Student: The target is tRNA 2-thiouridine synthesizing protein A from Anaerospora.

Target sequence: MEKKLDLRGLSCPIPLQEAKKALEQAATVLLAVDDQAARESIIRFANSQKYQVECITNNGSDFSLVIRK

Starting nanobody, numbered sequentially along the chain: QVQLQESGGGLVQAGGSLRLSCAASGSIDNITFMGWYRQAPGKLRELVAAITSGGRTYYADSVKGRFTISRDNAKNTVYLQMNSLKAEDTAVYYCNARVRRGRRADDYWGQGTQVTVSS

Folding the sequences together gives this model.
Amino acid sequence: MEKKLDLRGLSCPIPLQEAKKALEQAATVLLAVDDQAARESIIRFANSQKYQVECITNNGSDFSLVIRK
Amino acid sequence: QVQLQESGGGLVQAGGSLRLSCAASGSIDNITFMGWYRQAPGKLRELVAAITSGGRTYYADSVKGRFTISRDNAKNTVYLQMNSLKAEDTAVYYCNARVRRGRRADDYWGQGTQVTVSS
């Protein structure tokens, strides 16, 4: 099961909190994020859980994250 | 450019209440998020409460049931009602606004207002 979340416009730690909730419900989560601190915290969380994480930097402030359990 | 002006901090006894205000001015049309953060000496800054442009609210677990965030859109002001204050709430409280224009997002911060809770 896959979930997509648009978490742009939200400041740390909110995007991490939302990402954690989504990962309770899905094996793959796709995230749009525009806060560098939020991106870093989500990557650290995914790594600590040994999830696979891919980050694609987009123009401006946007990042796309793909997390697979 | 967004300017944030906090007010309402001060000294209060434990169990008391304060109301913080954060007035936003400048280029405020694209604010997506406003929040209150706090930092005590020797600690990292932490989120206390936030409200999105859509009205969704968030609270730190340590303040749920005691603090309420609200927004007056006509005045571009957010408020933090702080009830049942504890010594652990002593910190500098900072207002934050996140602005998104196209693919660019920026954060703006106020100067901070001191809240001191005496026991």

Tutor: Every structure and outcome here comes from computation, with no affinity measured.

Student: What happens with R104L + D107V, both in the nanobody's CDR3?

Tutor: Predicted affinity is far lower. Arg104 only grazes target Ser61, while Asp107 hydrogen-bonds to target Ser11 and sits near the like-charged Asp35. Valine cannot make that side-chain bond, but the mutant has no reliable pose, and either swap could be responsible. The starting design remains the baseline.

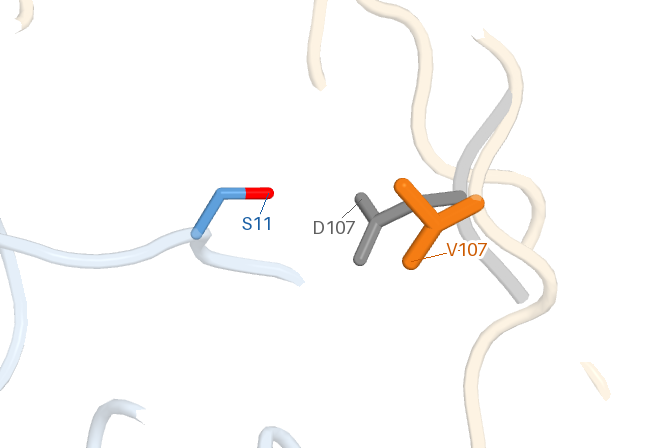
D107V overlaid on the baseline pose by target Ser11, with the old side chain gray, the new one orange and target residues blue. Throughout, dashed lines are the polar contacts of just the one model drawn; the text follows the consensus of the predictions, so the two can differ.

Student: How about F33I + G54N, in CDR1 and CDR2?

Tutor: The calculation rates it about level with the baseline, so neither swap is kept. Phe33 lies against target Leu10, Ser11 and Ile14, whereas the smaller isoleucine reaches only Leu10. Position 54 has no steady contact either way.

Elsewhere, binder Tyr58 picks up target Leu10 and Glu18. Binder Arg98 trades a hydrogen bond to the target's Asp34 backbone for one to the Leu10 backbone, and stops packing against Gly9 and Leu10. These gains and losses may roughly cancel.

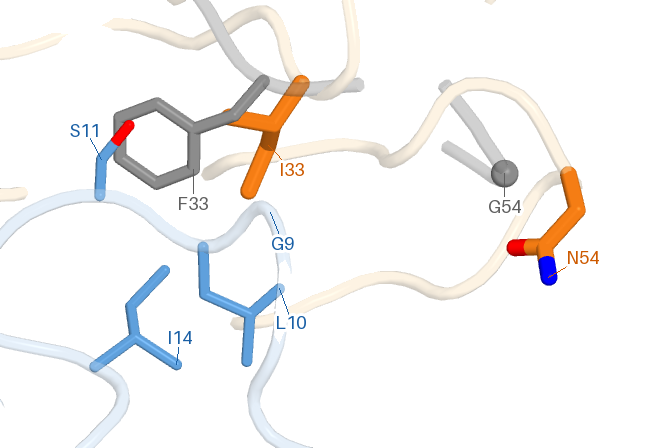
F33I + G54N, with target Gly9, Leu10, Ser11 and Ile14.

Student: And F33L + D107H?

Tutor: It underperforms badly in silico. Leucine replaces the ring over target Leu10, Ser11 and Ile14, and histidine replaces the aspartate bonded to Ser11. Both changes affect the same patch, but without a trustworthy pose I cannot separate their effects.

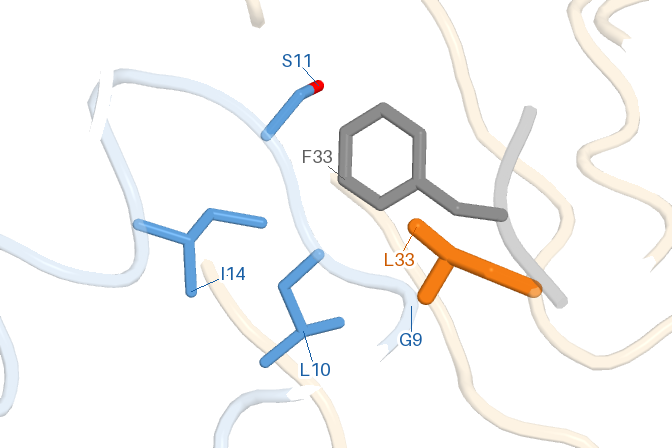
F33L beside target Gly9, Leu10, Ser11 and Ile14.

Student: What does T32S + R100Y do?

Tutor: This mutant is predicted to bind much more weakly. Thr32 in CDR1 rests on target Gly9 and hydrogen-bonds to its backbone. Arg100 in CDR3 forms salt bridges with target Asp34 and Asp62, and lies against Arg8 despite their shared charge. Serine keeps a hydroxyl, while tyrosine gives up the charge altogether. That makes R100Y the likelier cause, though the pair leaves it open.

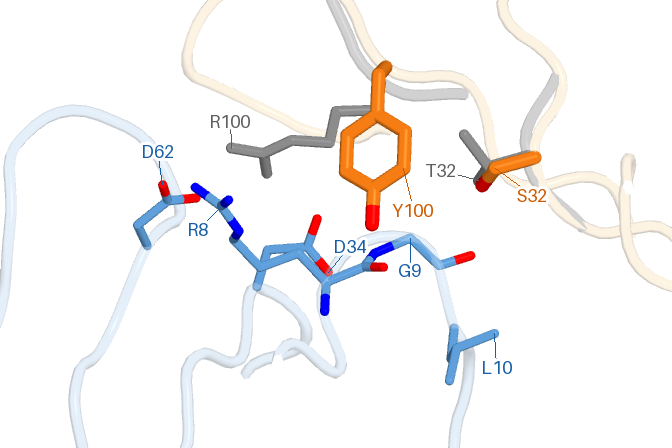
T32S + R100Y overlaid on the baseline pose, with target Arg8, Gly9, Asp34 and Asp62.

Student: What about Y58S alone, in CDR2?

Tutor: The calculation strongly disfavors it. Tyr58 packs against Ile14 on a target helix, and no dependable pose emerges with serine. So short a side chain would probably leave that hydrophobic residue partly uncovered.

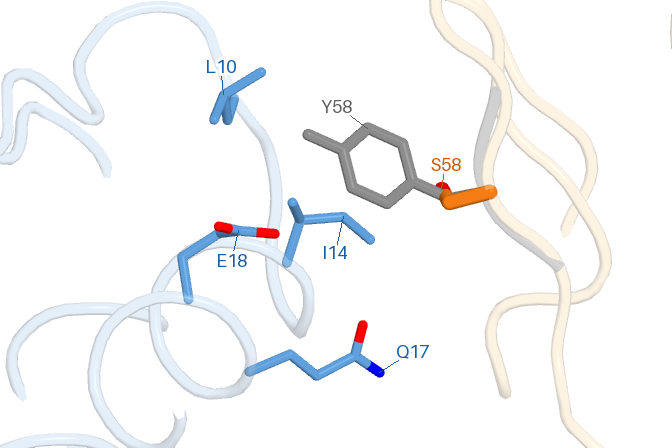
Y58S placed on the baseline pose near target Leu10, Ile14, Gln17 and Glu18.

Student: How does R100D + R103S fare?

Tutor: Far below the baseline in predicted affinity. Both CDR3 arginines form salt bridges with target Asp62, and Arg100 also pairs with Asp34. Arg103 additionally lies against target Asn59, bonds to its backbone and makes a backbone-to-backbone hydrogen bond with Ser61. The mutant removes both positive charges and would put a negative one beside two aspartates. Repulsion is plausible, although the placement is too uncertain to show it.

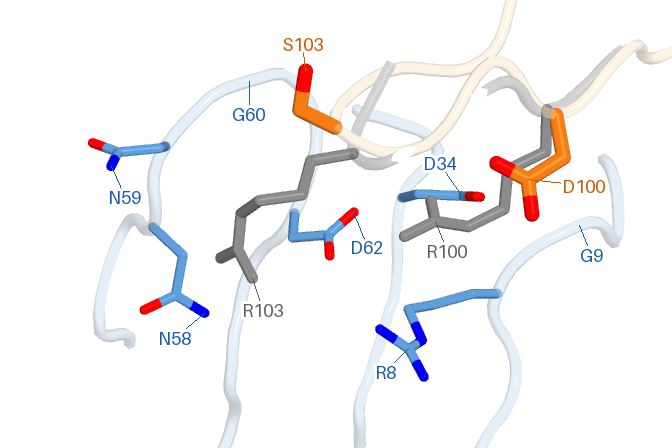
R100D + R103S overlaid on the baseline pose, with target Arg8, Asp34, Asn59 and Asp62.

Student: What if the swap is Y58R?

Tutor: It underperforms by a wide margin in silico, with no settled pose. Arginine is long and might in principle reach target Glu18, but Lys21 is also nearby. I infer that a flexible, charged side chain is a poor substitute for a flat ring against target Ile14.

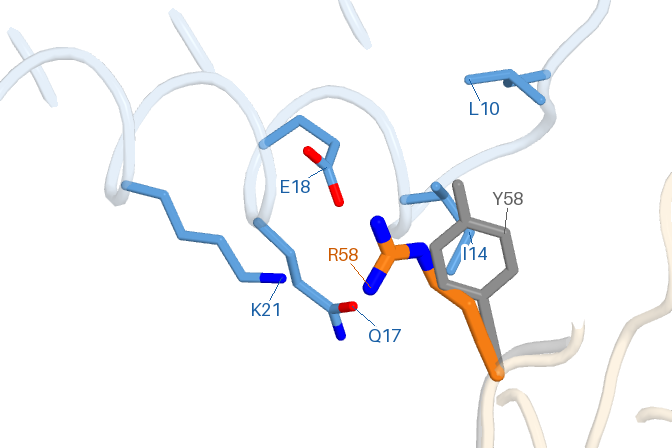
Y58R on the baseline pose, with target Ile14, Glu18 and Lys21.

Student: And two tyrosines, R56Y + R103Y?

Tutor: Predicted binding is much weaker. Arg56 in CDR2 forms a salt bridge with target Glu18, close to the like-charged Lys21, and Arg103 forms one with target Asp62. Tyrosine can make neither bridge and puts a rigid ring at each site. The model finds no convincing arrangement, and either swap might account for that.

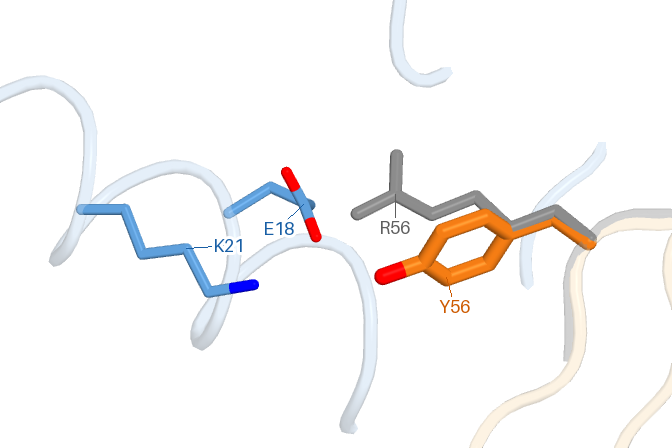
R56Y overlaid on the baseline pose by target Glu18 and Lys21.

Student: What comes of A105D, in CDR3?

Tutor: It is heavily disfavored by the calculation. Ala105 tucks against target Asp34 while its backbone hydrogen-bonds to Ser61. The mutant cannot be placed reliably, but aspartate would add bulk and negative charge right next to the target's own carboxylate. That spot seems to suit a small, neutral residue.

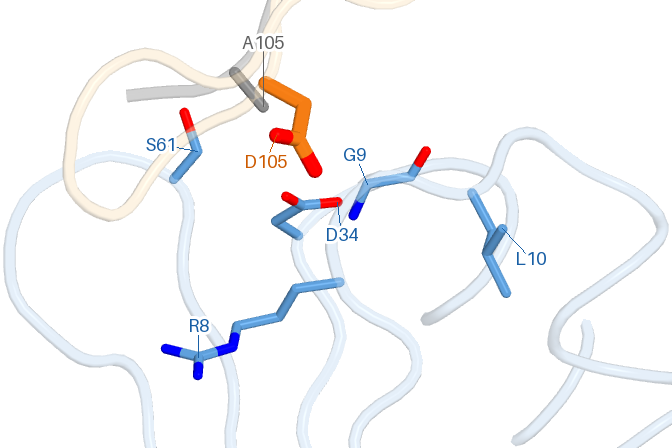
A105D set on the baseline pose near target Asp34 and Ser61.

Student: How does D29S + R103N compare?

Tutor: It is predicted to bind more tightly and becomes the baseline. Position 29, in CDR1, makes no steady contact before or after. Asn103 keeps the packing against target Asn59 and the backbone-to-backbone bond with Ser61, but loses arginine's salt bridge to Asp62 and its bond to the Asn59 backbone.

Lost contacts don't explain a gain, and neither swap can be credited alone. They do show that this particular salt bridge is dispensable here.

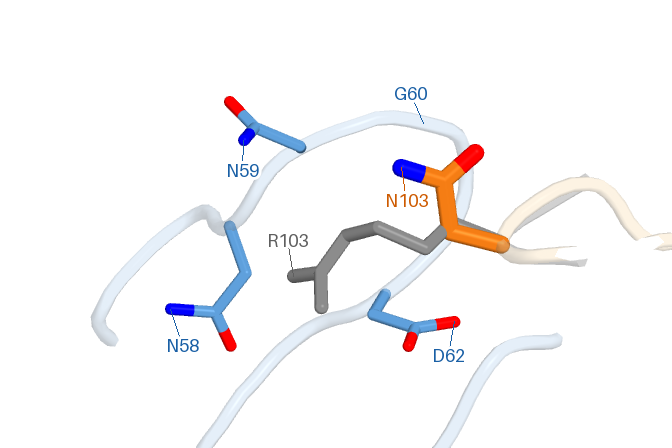
R103N beside target Asn58, Asn59, Gly60 and Asp62.

Student: On that baseline, what about R98S + N103S?

Tutor: Predicted affinity falls sharply. Arg98 in CDR3 touches target Gly9, Leu10, Ser11, Asp34 and Asp35, and holds Asp34 through both a salt bridge and a bond to its backbone. Serine has neither the reach nor the charge for that. I suspect this matters more than shortening Asn103 against target Asn59, but the swaps come together and yield no credible pose.

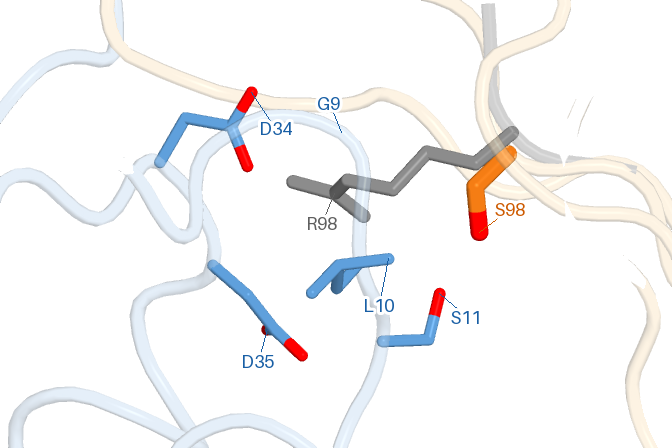
R98S overlaid on the baseline pose, with target Gly9, Leu10, Ser11, Asp34 and Asp35.

Student: What does N96F do, at the base of CDR3?

Tutor: It outperforms the baseline in silico and takes its place. Asn96 only brushes target Ser11, whereas phenylalanine packs against it. Binder Tyr37, in the framework, gains a hydrogen bond to Ser11, while binder Asp107 loses its own. Arg98 adds a salt bridge to target Asp35 and gives up packing against Leu10 and Asp34.

The ring probably fills spare room beside Ser11 and shifts its neighbors into a better arrangement. The benefit belongs to this one swap, though it may act partly through those neighbors.

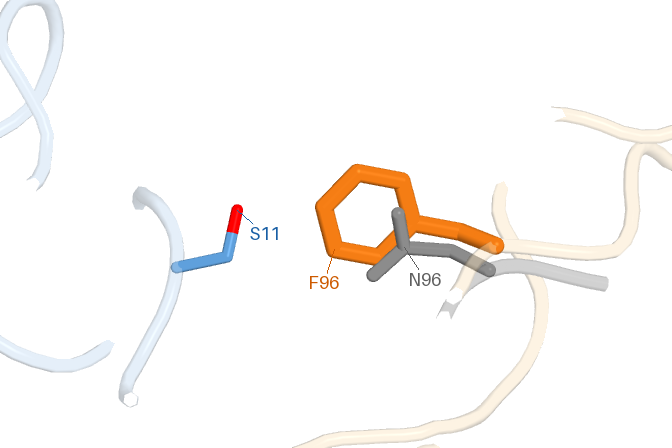
N96F next to target Ser11.

Student: With Phe96 in place, how is R98H?

Tutor: Much weaker binding is predicted, and the pose becomes uncertain. Arg98 now bridges both target Asp34 and Asp35, while still touching Gly9 and bonding to the Asp34 backbone. Histidine is shorter and mostly uncharged at neutral pH, so it is unlikely to engage both acids.

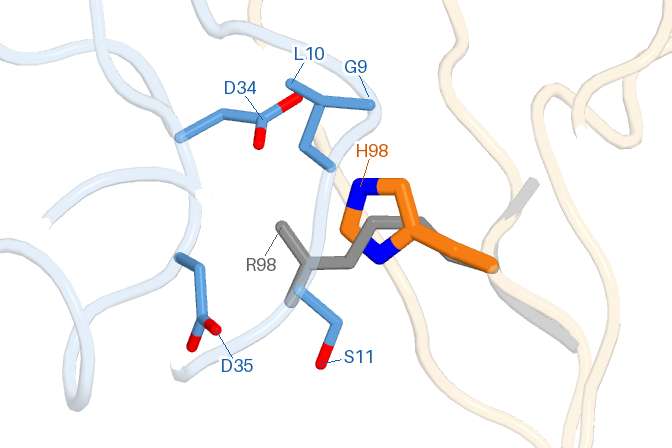
R98H laid over the baseline pose, with target Gly9, Asp34 and Asp35.

Student: And Y58L?

Tutor: The calculation puts it far behind the baseline, again without a reliable pose. Leucine is hydrophobic, so it might seem a fair partner for target Ile14. Yet serine, arginine and leucine all fare badly here, which suggests that tyrosine's broad ring, and perhaps its hydroxyl, supplies something that greasiness alone does not.

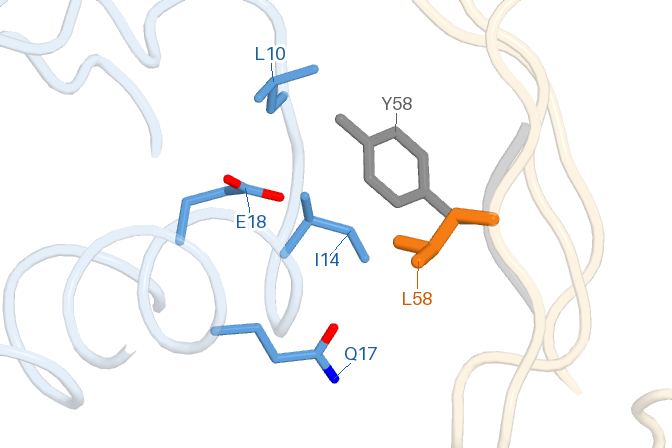
Y58L on the baseline pose near target Leu10, Ile14, Gln17 and Glu18.

Student: What happens with F33M?

Tutor: Its predicted affinity is far lower. Methionine keeps the contact with target Leu10 but loses Ser11 and Ile14. Binder Tyr58 gains target Glu18, and binder Arg98 gains Ser11 while switching its hydrogen bond from the target's Asp34 backbone to that of Leu10.

Reduced coverage may contribute. However, F33I + G54N makes similar changes on the earlier baseline and comes out level, so the contacts don't explain the size of this drop.

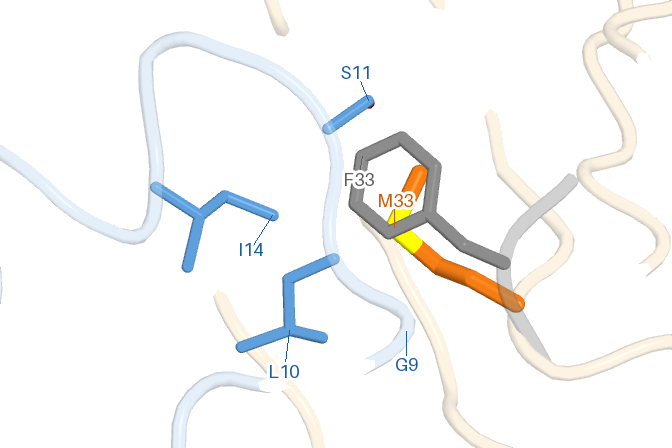
F33M with target Gly9, Leu10, Ser11 and Ile14.

Student: How about R100N by itself?

Tutor: It is strongly disfavored in silico, with no clear placement on the target. In the baseline, Arg100 lies against target Arg8 and Gly9 and bridges Asp34 and Asp62. Asparagine is polar but short and neutral. This single swap suggests that reaching the two acids with a positive charge outweighs any repulsion from Arg8.

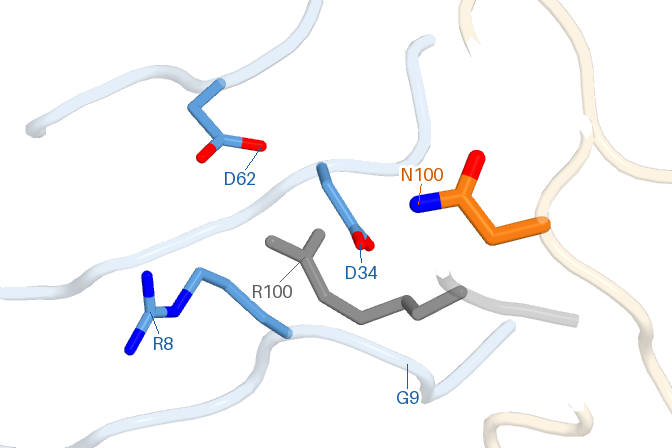
R100N beside target Arg8, Gly9, Asp34 and Asp62.

Student: And R98Q?

Tutor: The mutant is predicted to bind far more weakly and has no dependable pose. Glutamine can donate hydrogen bonds, but it cannot form the salt bridges to target Asp34 and Asp35. Together with the histidine result, this points to a need for arginine's charge and reach.

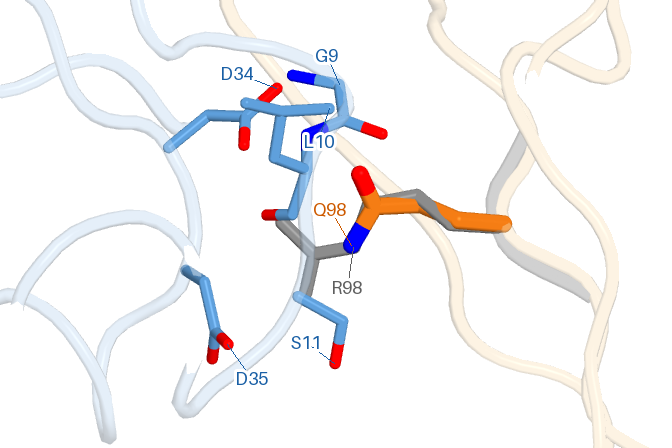
R98Q overlaid on the baseline pose, with target Gly9, Asp34 and Asp35.

Student: What about N103S + A105H?

Tutor: It underperforms greatly in silico. Serine would offer target Asn59 less surface than asparagine does, and histidine would need much more room than alanine against target Asp34. Crowding could disturb the backbone bonds that both positions make with target Ser61. With two swaps and an unresolved pose, that remains a guess.

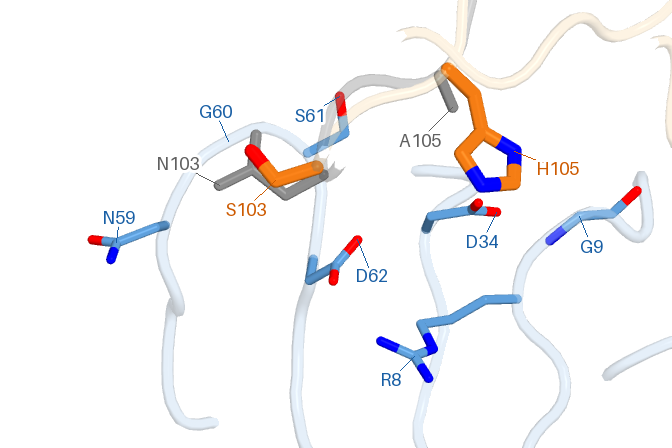
N103S + A105H placed on the baseline pose, with target Asp34, Asn59, Ser61 and Asp62.

Student: How does F33W + R100W turn out?

Tutor: Predicted affinity drops a long way, and no convincing pose appears. Tryptophan at 33 is aromatic but may be too large for the space over target Leu10, Ser11 and Ile14. At 100 it removes the charge that pairs with target Asp34 and Asp62. Given R100N, that loss could be enough, so this says little about Trp33 alone.

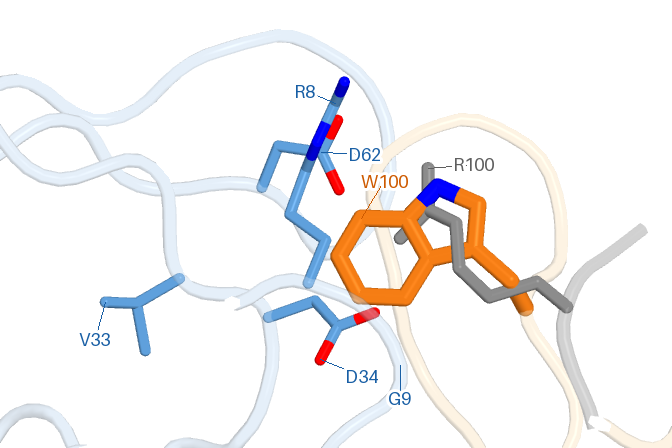
R100W overlaid on the baseline pose, with target Arg8, Asp34 and Asp62.

Student: Which design is best overall?

Tutor: The one carrying D29S + N96F + R103N. The calculation favors it by a large margin over the start, with moderate confidence in its interface.

Final sequence: QVQLQESGGGLVQAGGSLRLSCAASGSISNITFMGWYRQAPGKLRELVAAITSGGRTYYADSVKGRFTISRDNAKNTVYLQMNSLKAEDTAVYYCFARVRRGNRADDYWGQGTQVTVSS

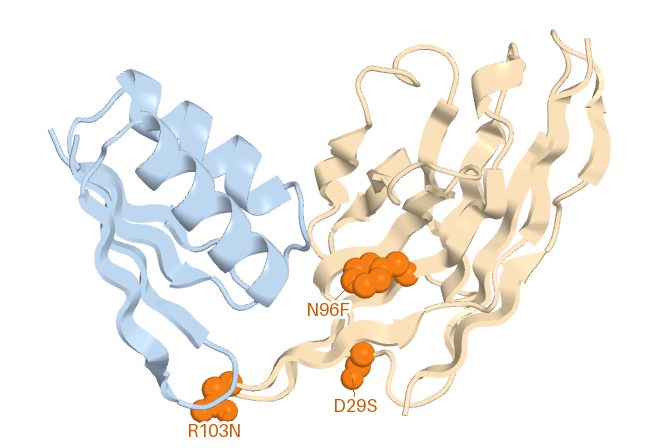
The final complex, with the target pale blue, the nanobody pale orange and the side chains that differ from the start as orange spheres.

Student: So what does this target want from a binder?

Tutor: The predictions favor long, positive side chains at its acidic loops: binder Arg98 for target Asp34 and Asp35, and Arg100 for Asp34 and Asp62. Beside them, they favor a small, neutral Ala105 against Asp34. Position 103 can do without a charge, since asparagine keeps the contact with target Asn59 and the backbone bond to Ser61.

Over the target's Leu10-to-Ile14 stretch they favor rings, with binder Phe33 across the patch, Tyr58 on Ile14 and Phe96 on Ser11. Isoleucine at 33 is tolerated in one pairing.

The modelled interface also includes binder Thr32 on target Gly9, Tyr37 bonding to Ser11 and the Cys12 backbone, Leu47 on Pro13 and Ile14, and Arg56 paired with Glu18. None of these four is changed alone, so their needs are less certain.

The predictions argue against shorter, neutral residues at 98 or 100, an acid at 105, methionine at 33, and giving up the ring at 58.